A phenylalanine on one of the target's helices stood out at this site, where the starting binder met it with methionines and an aspartate. The target was an SRPBCC domain-containing protein from Sphingorhabdus, possibly a single domain of it, and the binder was a 70-residue helical minibinder. All structures and changes in binding were computed, not measured.

Target sequence: MKISTEVLITASLSKVWGALVDFPRYRSWHPLVEIEGTAKEGADVEYYYRSNSEAPSGMSMTARITKLEPVREMVLEFGVRGFANIEERYLLLREGTHVRLVHSANLKGLLPFIGARLFRKRLIEKFQLPIDRLSHHLASKKQLPRSARKS

Starting binder: SPLGSLVNFLVGLMTDDDPEERYHDHKEMYGAARDVLEHMKLSPEQRRNLEATIAFFEEAIAEYERENAQ

Structure prediction before any mutation:
Amino acid sequence: MKISTEVLITASLSKVWGALVDFPRYRSWHPLVEIEGTAKEGADVEYYYRSNSEAPSGMSMTARITKLEPVREMVLEFGVRGFANIEERYLLLREGTHVRLVHSANLKGLLPFIGARLFRKRLIEKFQLPIDRLSHHLASKKQLPRSARKS
Amino acid sequence: SPLGSLVNFLVGLMTDDDPEERYHDHKEMYGAARDVLEHMKLSPEQRRNLEATIAFFEEAIAEYERENAQ
Repeated sequence: MKISTEVLITASLSKVWGALVDFPRYRSWHPLVEIEGTAKEGADVEYYYRSNSEAPSGMSMTARITKLEPVREMVLEFGVRGFANIEERYLLLREGTHVRLVHSANLKGLLPFIGARLFRKRLIEKFQLPIDRLSHHLASKKQLPRSARKS
Repeated sequence: SPLGSLVNFLVGLMTDDDPEERYHDHKEMYGAARDVLEHMKLSPEQRRNLEATIAFFEEAIAEYERENAQ
């Protein structure tokens, strides 16, 4: 099963990319996950689902960064052989004065087959939420004329 | 375990954040998982993983029911 969400962000490509690969700062914008490790192609990273912070080591998954093209694309892959595989993708596209951030996944296997058929809309909403939060986060950091600046 | 972390992550993404709605979601997923276990041909590894996933739902359902029987 494939899902895709997107958002337009008023920020430079380098600012959007910088936020995506700055794993220690995910707490400031990403409501669902944290990542520990180095943003490097071929690296294994620890992927944490935030809803169970009392047992982070028991709730982590090892993900692999299978593609990392600076200022363009990051792909992470995780799963359990023969049961579920998730390929998660962030893609940046310049669109006029904005950046289009595409957040997508390809979900394969028995567990996604059981659950994703039932709850596709909710899964899409949970993929949309982080990138909407990132858009708002980066917009609040934008320098504005002093008379228009928020306090 | 890798399987437990994956099940927790994917089930968390697919279910409601509200505890009562999540309880109903868990019951619906439990029923679907039971139907797959009973009606589909599975490898031994797939069967073991699905049985562990069913146990996850059973525990989540039972925990909610214990907490709300008071």

That phenylalanine was F119. The binder's first helix lay across a largely hydrophobic surface including target Y49, M61, F78 and V80, the following loop passed target R122 and K126, and the second helix ran beside target L110 to F119. Each round edited the incumbent, the best design up to that point.

## Round 1: A33S

A33S added a hydroxyl to a binder alanine in helix 2 that only grazed target I114. The calculation was essentially indifferent, and the incumbent stayed. Serine touched I114 just as lightly, so there was probably little to gain or lose.

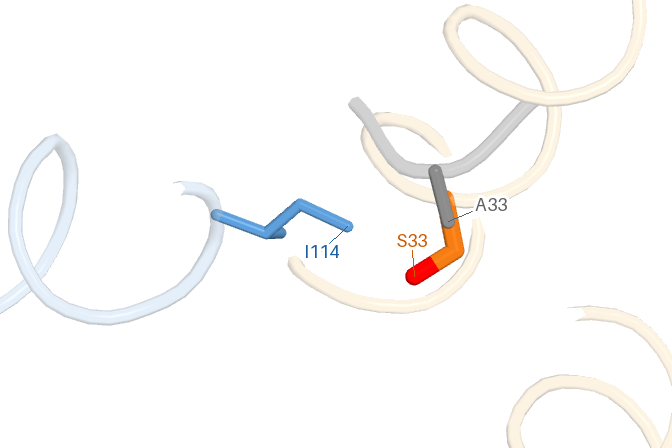
Binder edit A33S beside target I114, with the old side chain in gray, the new one in orange and the target in blue. Throughout, dashed lines are the polar contacts of just the one model drawn; the text goes by what most predictions agree on, which may be fewer bonds.

## Round 2: M14F

M14F replaced a binder loop methionine that rested against target G115, A116 and F119. The calculation favored the edit, and it was carried forward. The ring contacted target P112, G115 and L123 and kept the backbone hydrogen bond to R122. A broad, rigid side chain probably filled this hydrophobic recess better, enough to outweigh the loss of salt bridges from binder D16 and D17.

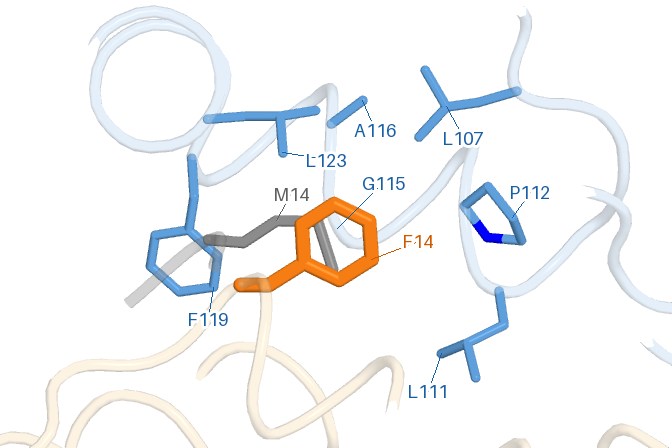
M14F among target P112, G115, A116, F119 and L123.

## Round 3: N8K and F14M

N8K changed a helix 1 residue lying against target M59, while F14M removed the ring from target P112, G115 and L123. The pair was disfavored by the calculation and dropped. Lysine still lay on M59, but methionine reached only F119 and L123. Given round 2, losing the ring was the likelier cause.

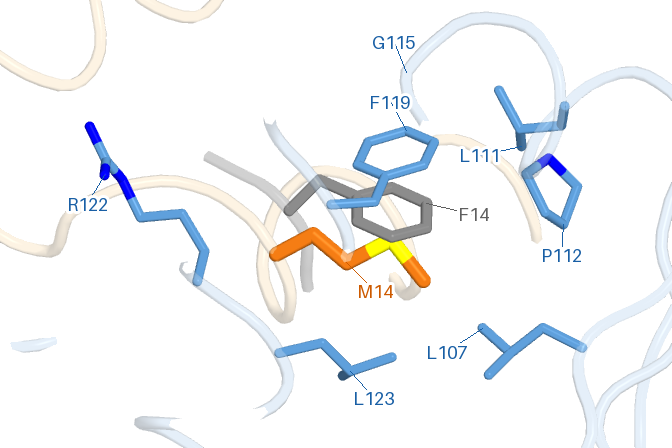
F14M near target P112, G115, F119 and L123.

## Round 4: A33K and E45S

A33K and E45S altered binder residues that barely reached target I114 and R81, respectively. The calculation disfavored the result, leaving the incumbent in place. The binder shifted its pose, with K33 forming a salt bridge to target D132 and S45 making no lasting contact. Backbone hydrogen bonds from binder F14 and T15 to target R122 and K126 disappeared, so the new charge pair may not have repaid the rearrangement.

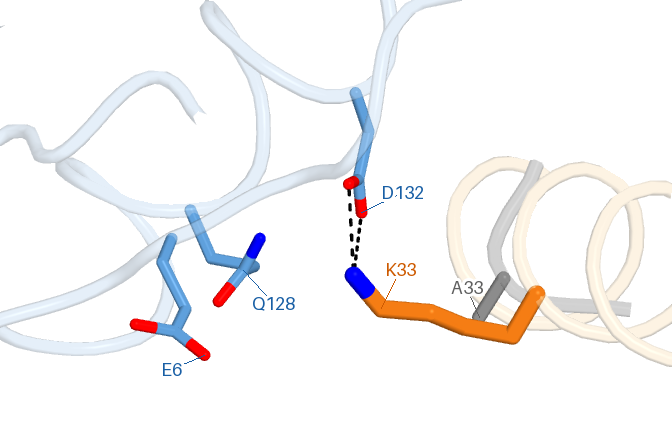
A33K with target E6, Q128 and D132, the old binder overlaid on the new pose.

## Round 5: P2Y, G12N and E45Q

P2Y, G12N and E45Q changed three lightly engaged binder residues: the proline near target M61 and V80, the glycine near Y49, M59 and K126, and the glutamate near R81. Favored by the calculation, this design became the incumbent. Y2 lay against target M61, T62, G79 and V80 and hydrogen-bonded to the backbone of T62 and G79. N12 contacted target Y49 and made a backbone hydrogen bond with K126, while Q45 had no steady partner. Tyrosine's combination of ring and hydroxyl plausibly anchored the start of helix 1, though no edit was tested alone.

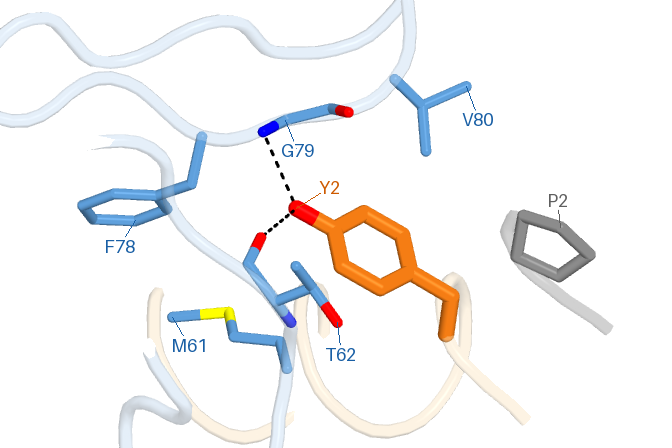
P2Y beside target M61, T62, F78, G79 and V80.

## Round 6: N12W, A32Y and T53L

N12W enlarged the binder residue on target Y49. A32Y and T53L enlarged residues that skimmed target I114 and L118, and F83 and L111, respectively. The set was disfavored by the calculation and discarded. Yet W12 added target L32 and a hydrogen bond to the R50 backbone, Y32 spread over F113, I114, R117 and L118, and L53 settled on F83 and L111. Binder S5 lost its hold on target M59 to M61, but the contacts did not clearly explain the result.

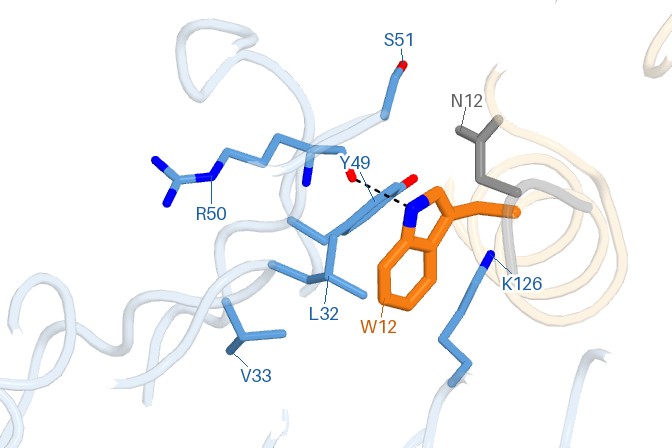
N12W near target L32, Y49, R50 and K126.

## Round 7: T15I

T15I replaced a binder loop threonine whose backbone hydrogen-bonded to target K126. The calculation strongly disfavored this single edit, and threonine stayed. Isoleucine kept that bond and added contact with target F119, but binder L13 lost target F127 and binder F14 lost its bond to R122. The two side chains branch alike, so threonine's hydroxyl or smaller size may have helped set the loop's shape.

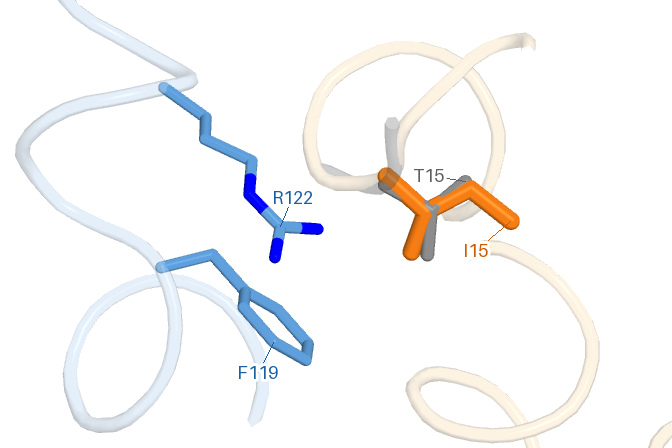
T15I beside target F119 and R122.

## Round 8: D16S and N49G

D16S removed a binder salt bridge to target R122, and N49G removed a helix 3 side chain resting on target F83. The calculation favored the pair, and both edits were kept. Each new residue only brushed its former partner, while binder V7, E28 and Q45 gained contact with target F83, L118 and V80, respectively. Smaller residues may have let the helices settle against the target, but the edits' contributions could not be separated.

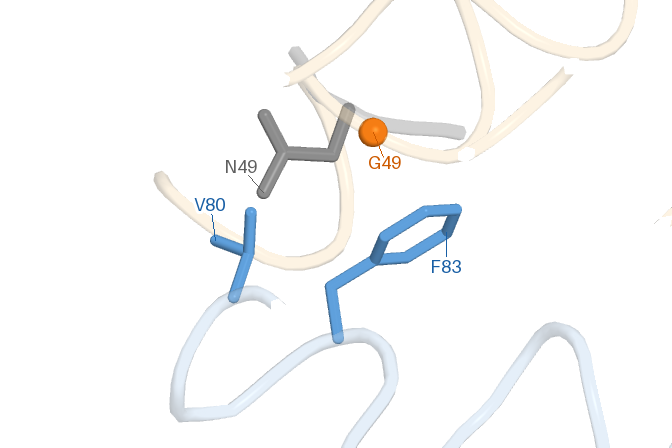
N49G beside target V80 and F83.

## Round 9: L13M, M29F and F56Y

L13M changed a binder residue on target L123, M29F one on L118 and F119, and F56Y one with no steady target contact. Together they were favored by the calculation and formed the next incumbent. M13 reached target Y49, K126 and F127, F29 covered L111, I114, G115 and F119, and Y56 remained unengaged. Glycine leaves room on a helix surface, so a ring over G115 was a plausible fit, though its effect was not isolated.

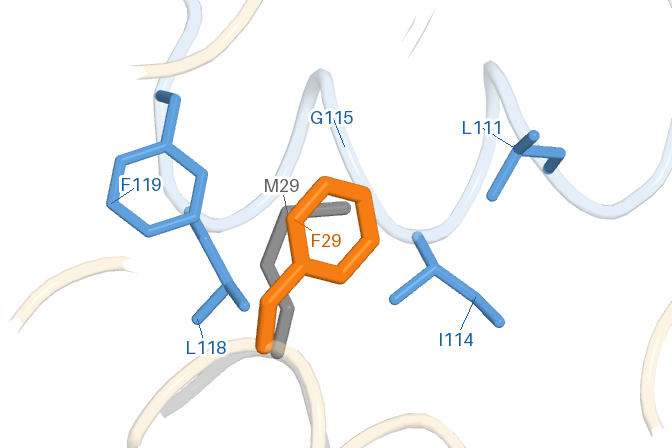
M29F against target L111, I114, G115, L118 and F119.

## Round 10: N12P, F14M and T15Q

N12P altered the binder residue on target Y49, F14M the ring among P112, G115, F119 and L123, and T15Q the residue bonded to K126. This combination was heavily disfavored by the calculation and set aside. P12 kept the asparagine's contacts, but M14 touched only target L111 and F119, and Q15 lost the backbone bond. Proline may also have strained helix 1, so any of the edits could have contributed.

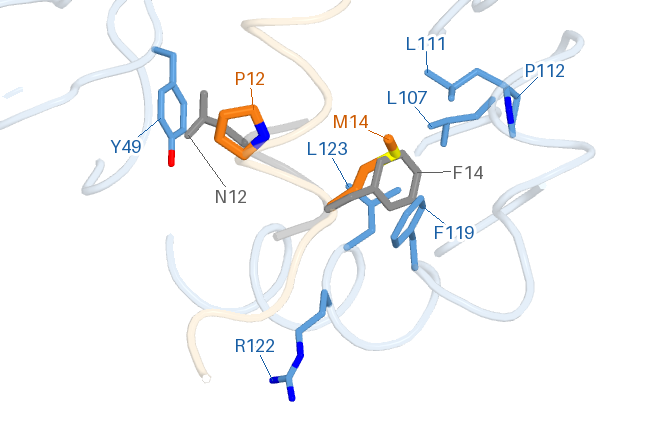
F14M and N12P with target Y49, L111, P112, F119 and L123.

## Round 11: M13Y, F14P and T15P

M13Y, F14P and T15P rewrote consecutive binder residues that had held target Y49, K126 and F127, the recess by P112, and K126, respectively. The calculation disfavored them by a wide margin, and none was kept. Y13 contacted target Y49, L123 and F127, and P15 retained the backbone bond, but P14 touched only R122. Vacating the recess and stiffening the loop with adjacent prolines probably both hurt.

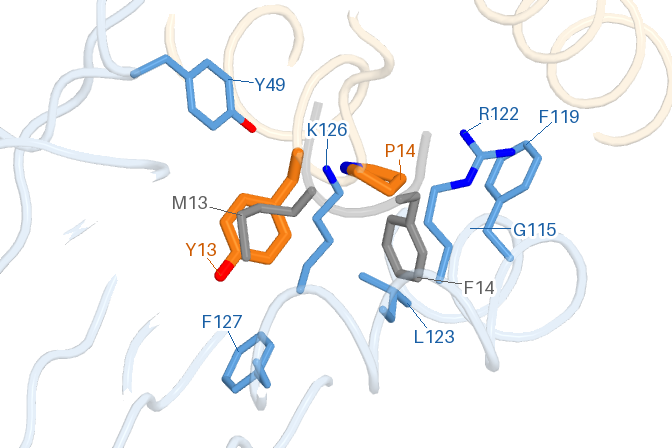
M13Y and F14P near target Y49, F119, R122, L123 and F127.

## Round 12: F14S

F14S alone removed the binder ring from target P112, G115, F119 and L123. It was disfavored by the calculation, so phenylalanine remained. Serine kept only F119, and binder D17 lost a hydrogen bond to target Y49. A small polar side chain presumably left the recess underfilled.

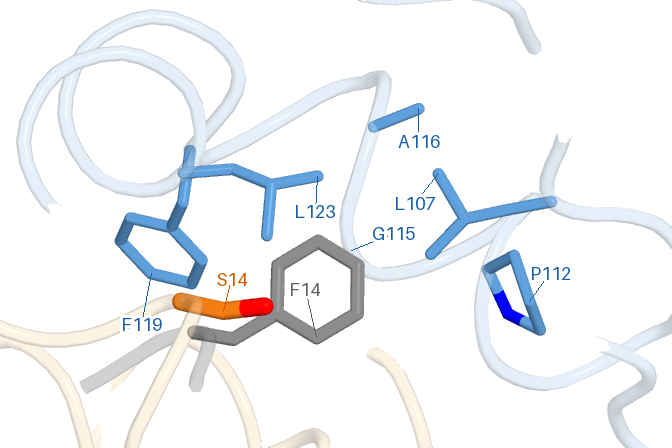
F14S among target P112, G115, F119 and L123.

## Round 13: E28K, F29V and T53N

E28K reversed a binder charge lying on target L118 and F119, F29V shrank the ring over L111, I114, G115 and F119, and T53N changed a residue just reaching F83 and L111. The incumbent held, as the calculation strongly disfavored the trio. K28 hardly touched the target, V29 reached only L118 and F119, and N53 contacted L111. Thinner coverage of the target helix was a likely cause, and lysine may also have suited the nearby target arginines poorly.

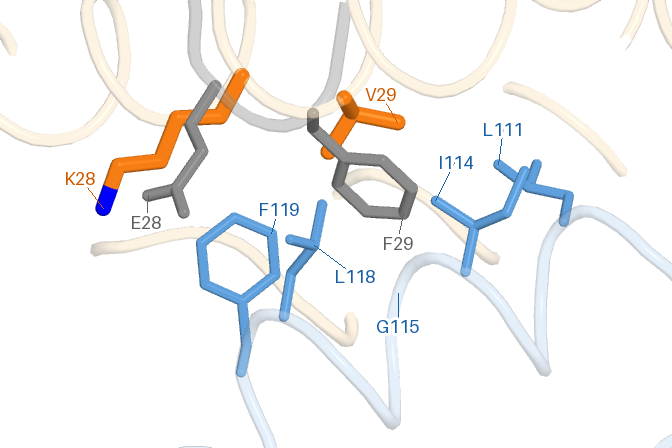
F29V and E28K along target L111, I114, G115, L118 and F119.

## Round 14: F14L, A33G and L42K

F14L changed the binder ring in the P112 recess, A33G the alanine grazing target I114, and L42K a loop leucine on target L110. These edits were sharply disfavored by the calculation and dropped. L14 kept target F119 and L123 but missed P112 and G115, G33 still grazed I114, and K42 lost L110. Reduced hydrophobic packing could account for this, perhaps with glycine loosening helix 2.

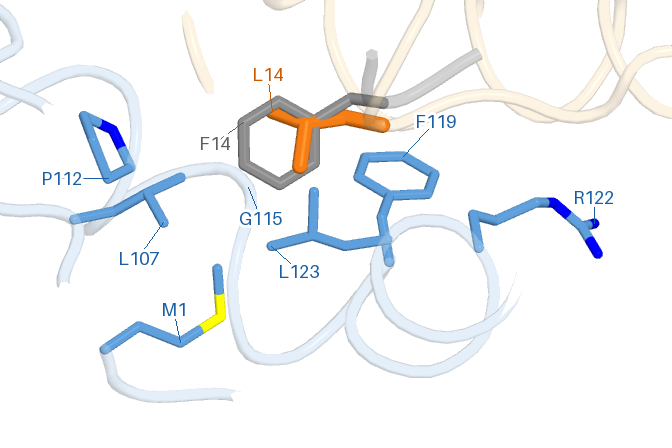
F14L near target P112, G115, F119 and L123.

## Round 15: L10E and T15D

L10E and T15D put acids in place of a binder leucine on target I86 and L111 and the threonine bonded to target K126. The calculation strongly disfavored the pair, and the incumbent stood. E10 sat against target A84, I86 and L111, where burying a charge was probably costly. D15 lost the backbone bond and formed no salt bridge, despite having target R122 and K126 close by.

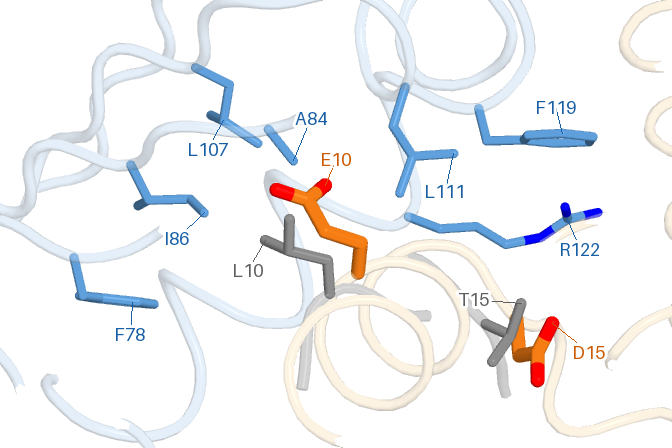
L10E and T15D with target A84, I86, L111, F119 and R122.

## Round 16: M13L

M13L restored leucine where the binder methionine touched target Y49, K126 and F127. The calculation had no real preference, and methionine was retained. Leucine lay on target L123 and F127 instead, suggesting that either hydrophobic side chain served. The gain in round 9 therefore more likely came from M29F or F56Y, of which only the former touched the target.

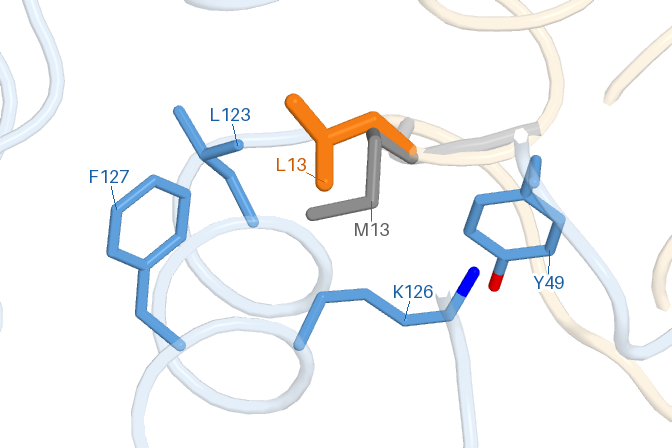
M13L among target Y49, L123, K126 and F127.

## What the predictions favored

The best design came from round 9 and carried P2Y, G12N, L13M, M14F, D16S, M29F, E45Q, N49G and F56Y. The calculation favored it greatly over the start, and its predicted interface was confident.

Final binder: SYLGSLVNFLVNMFTSDDPEERYHDHKEFYGAARDVLEHMKLSPQQRRGLEATIAYFEEAIAEYERENAQ

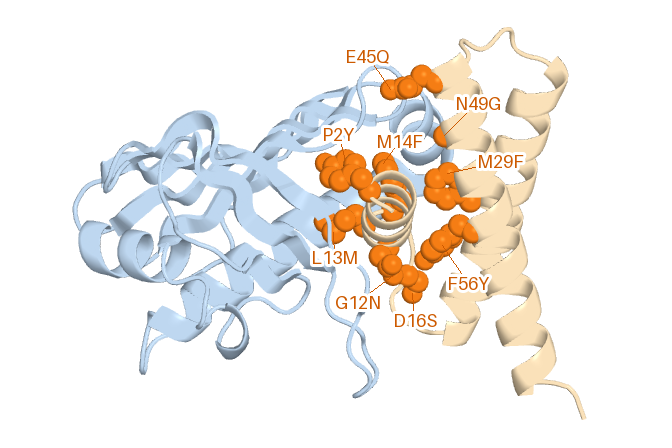
The final complex, with the target in pale blue, the binder in pale orange and side chains that differed from the start as orange spheres.

The predictions favored aromatic rings against the target helix running from L111 to L123. The evidence was clearest for binder F14, since every design with another residue there fared worse than its phenylalanine counterpart. Binder F29 beside it and Y2 at target T62 and G79 were supported only in combination with other edits.

Helix 1 supplied a hydrophobic face through binder L6, F9, L10 and either methionine or leucine at 13, while binder V36, L42 and L50 covered target L110. Polar contacts centered on target K126 and R122, through the backbones of binder N12 and T15 and salt bridges from D17 and D25. Threonine was preferred at binder position 15, and the small residues at 16 and 49 were favored as a pair.

The predictions argued against shrinking the rings at 14 and 29 or replacing T15 and, less directly, against charges at 10 or 42 and prolines at 12 to 15. Extra bulk or a new salt bridge at the rim did not ensure better predicted binding.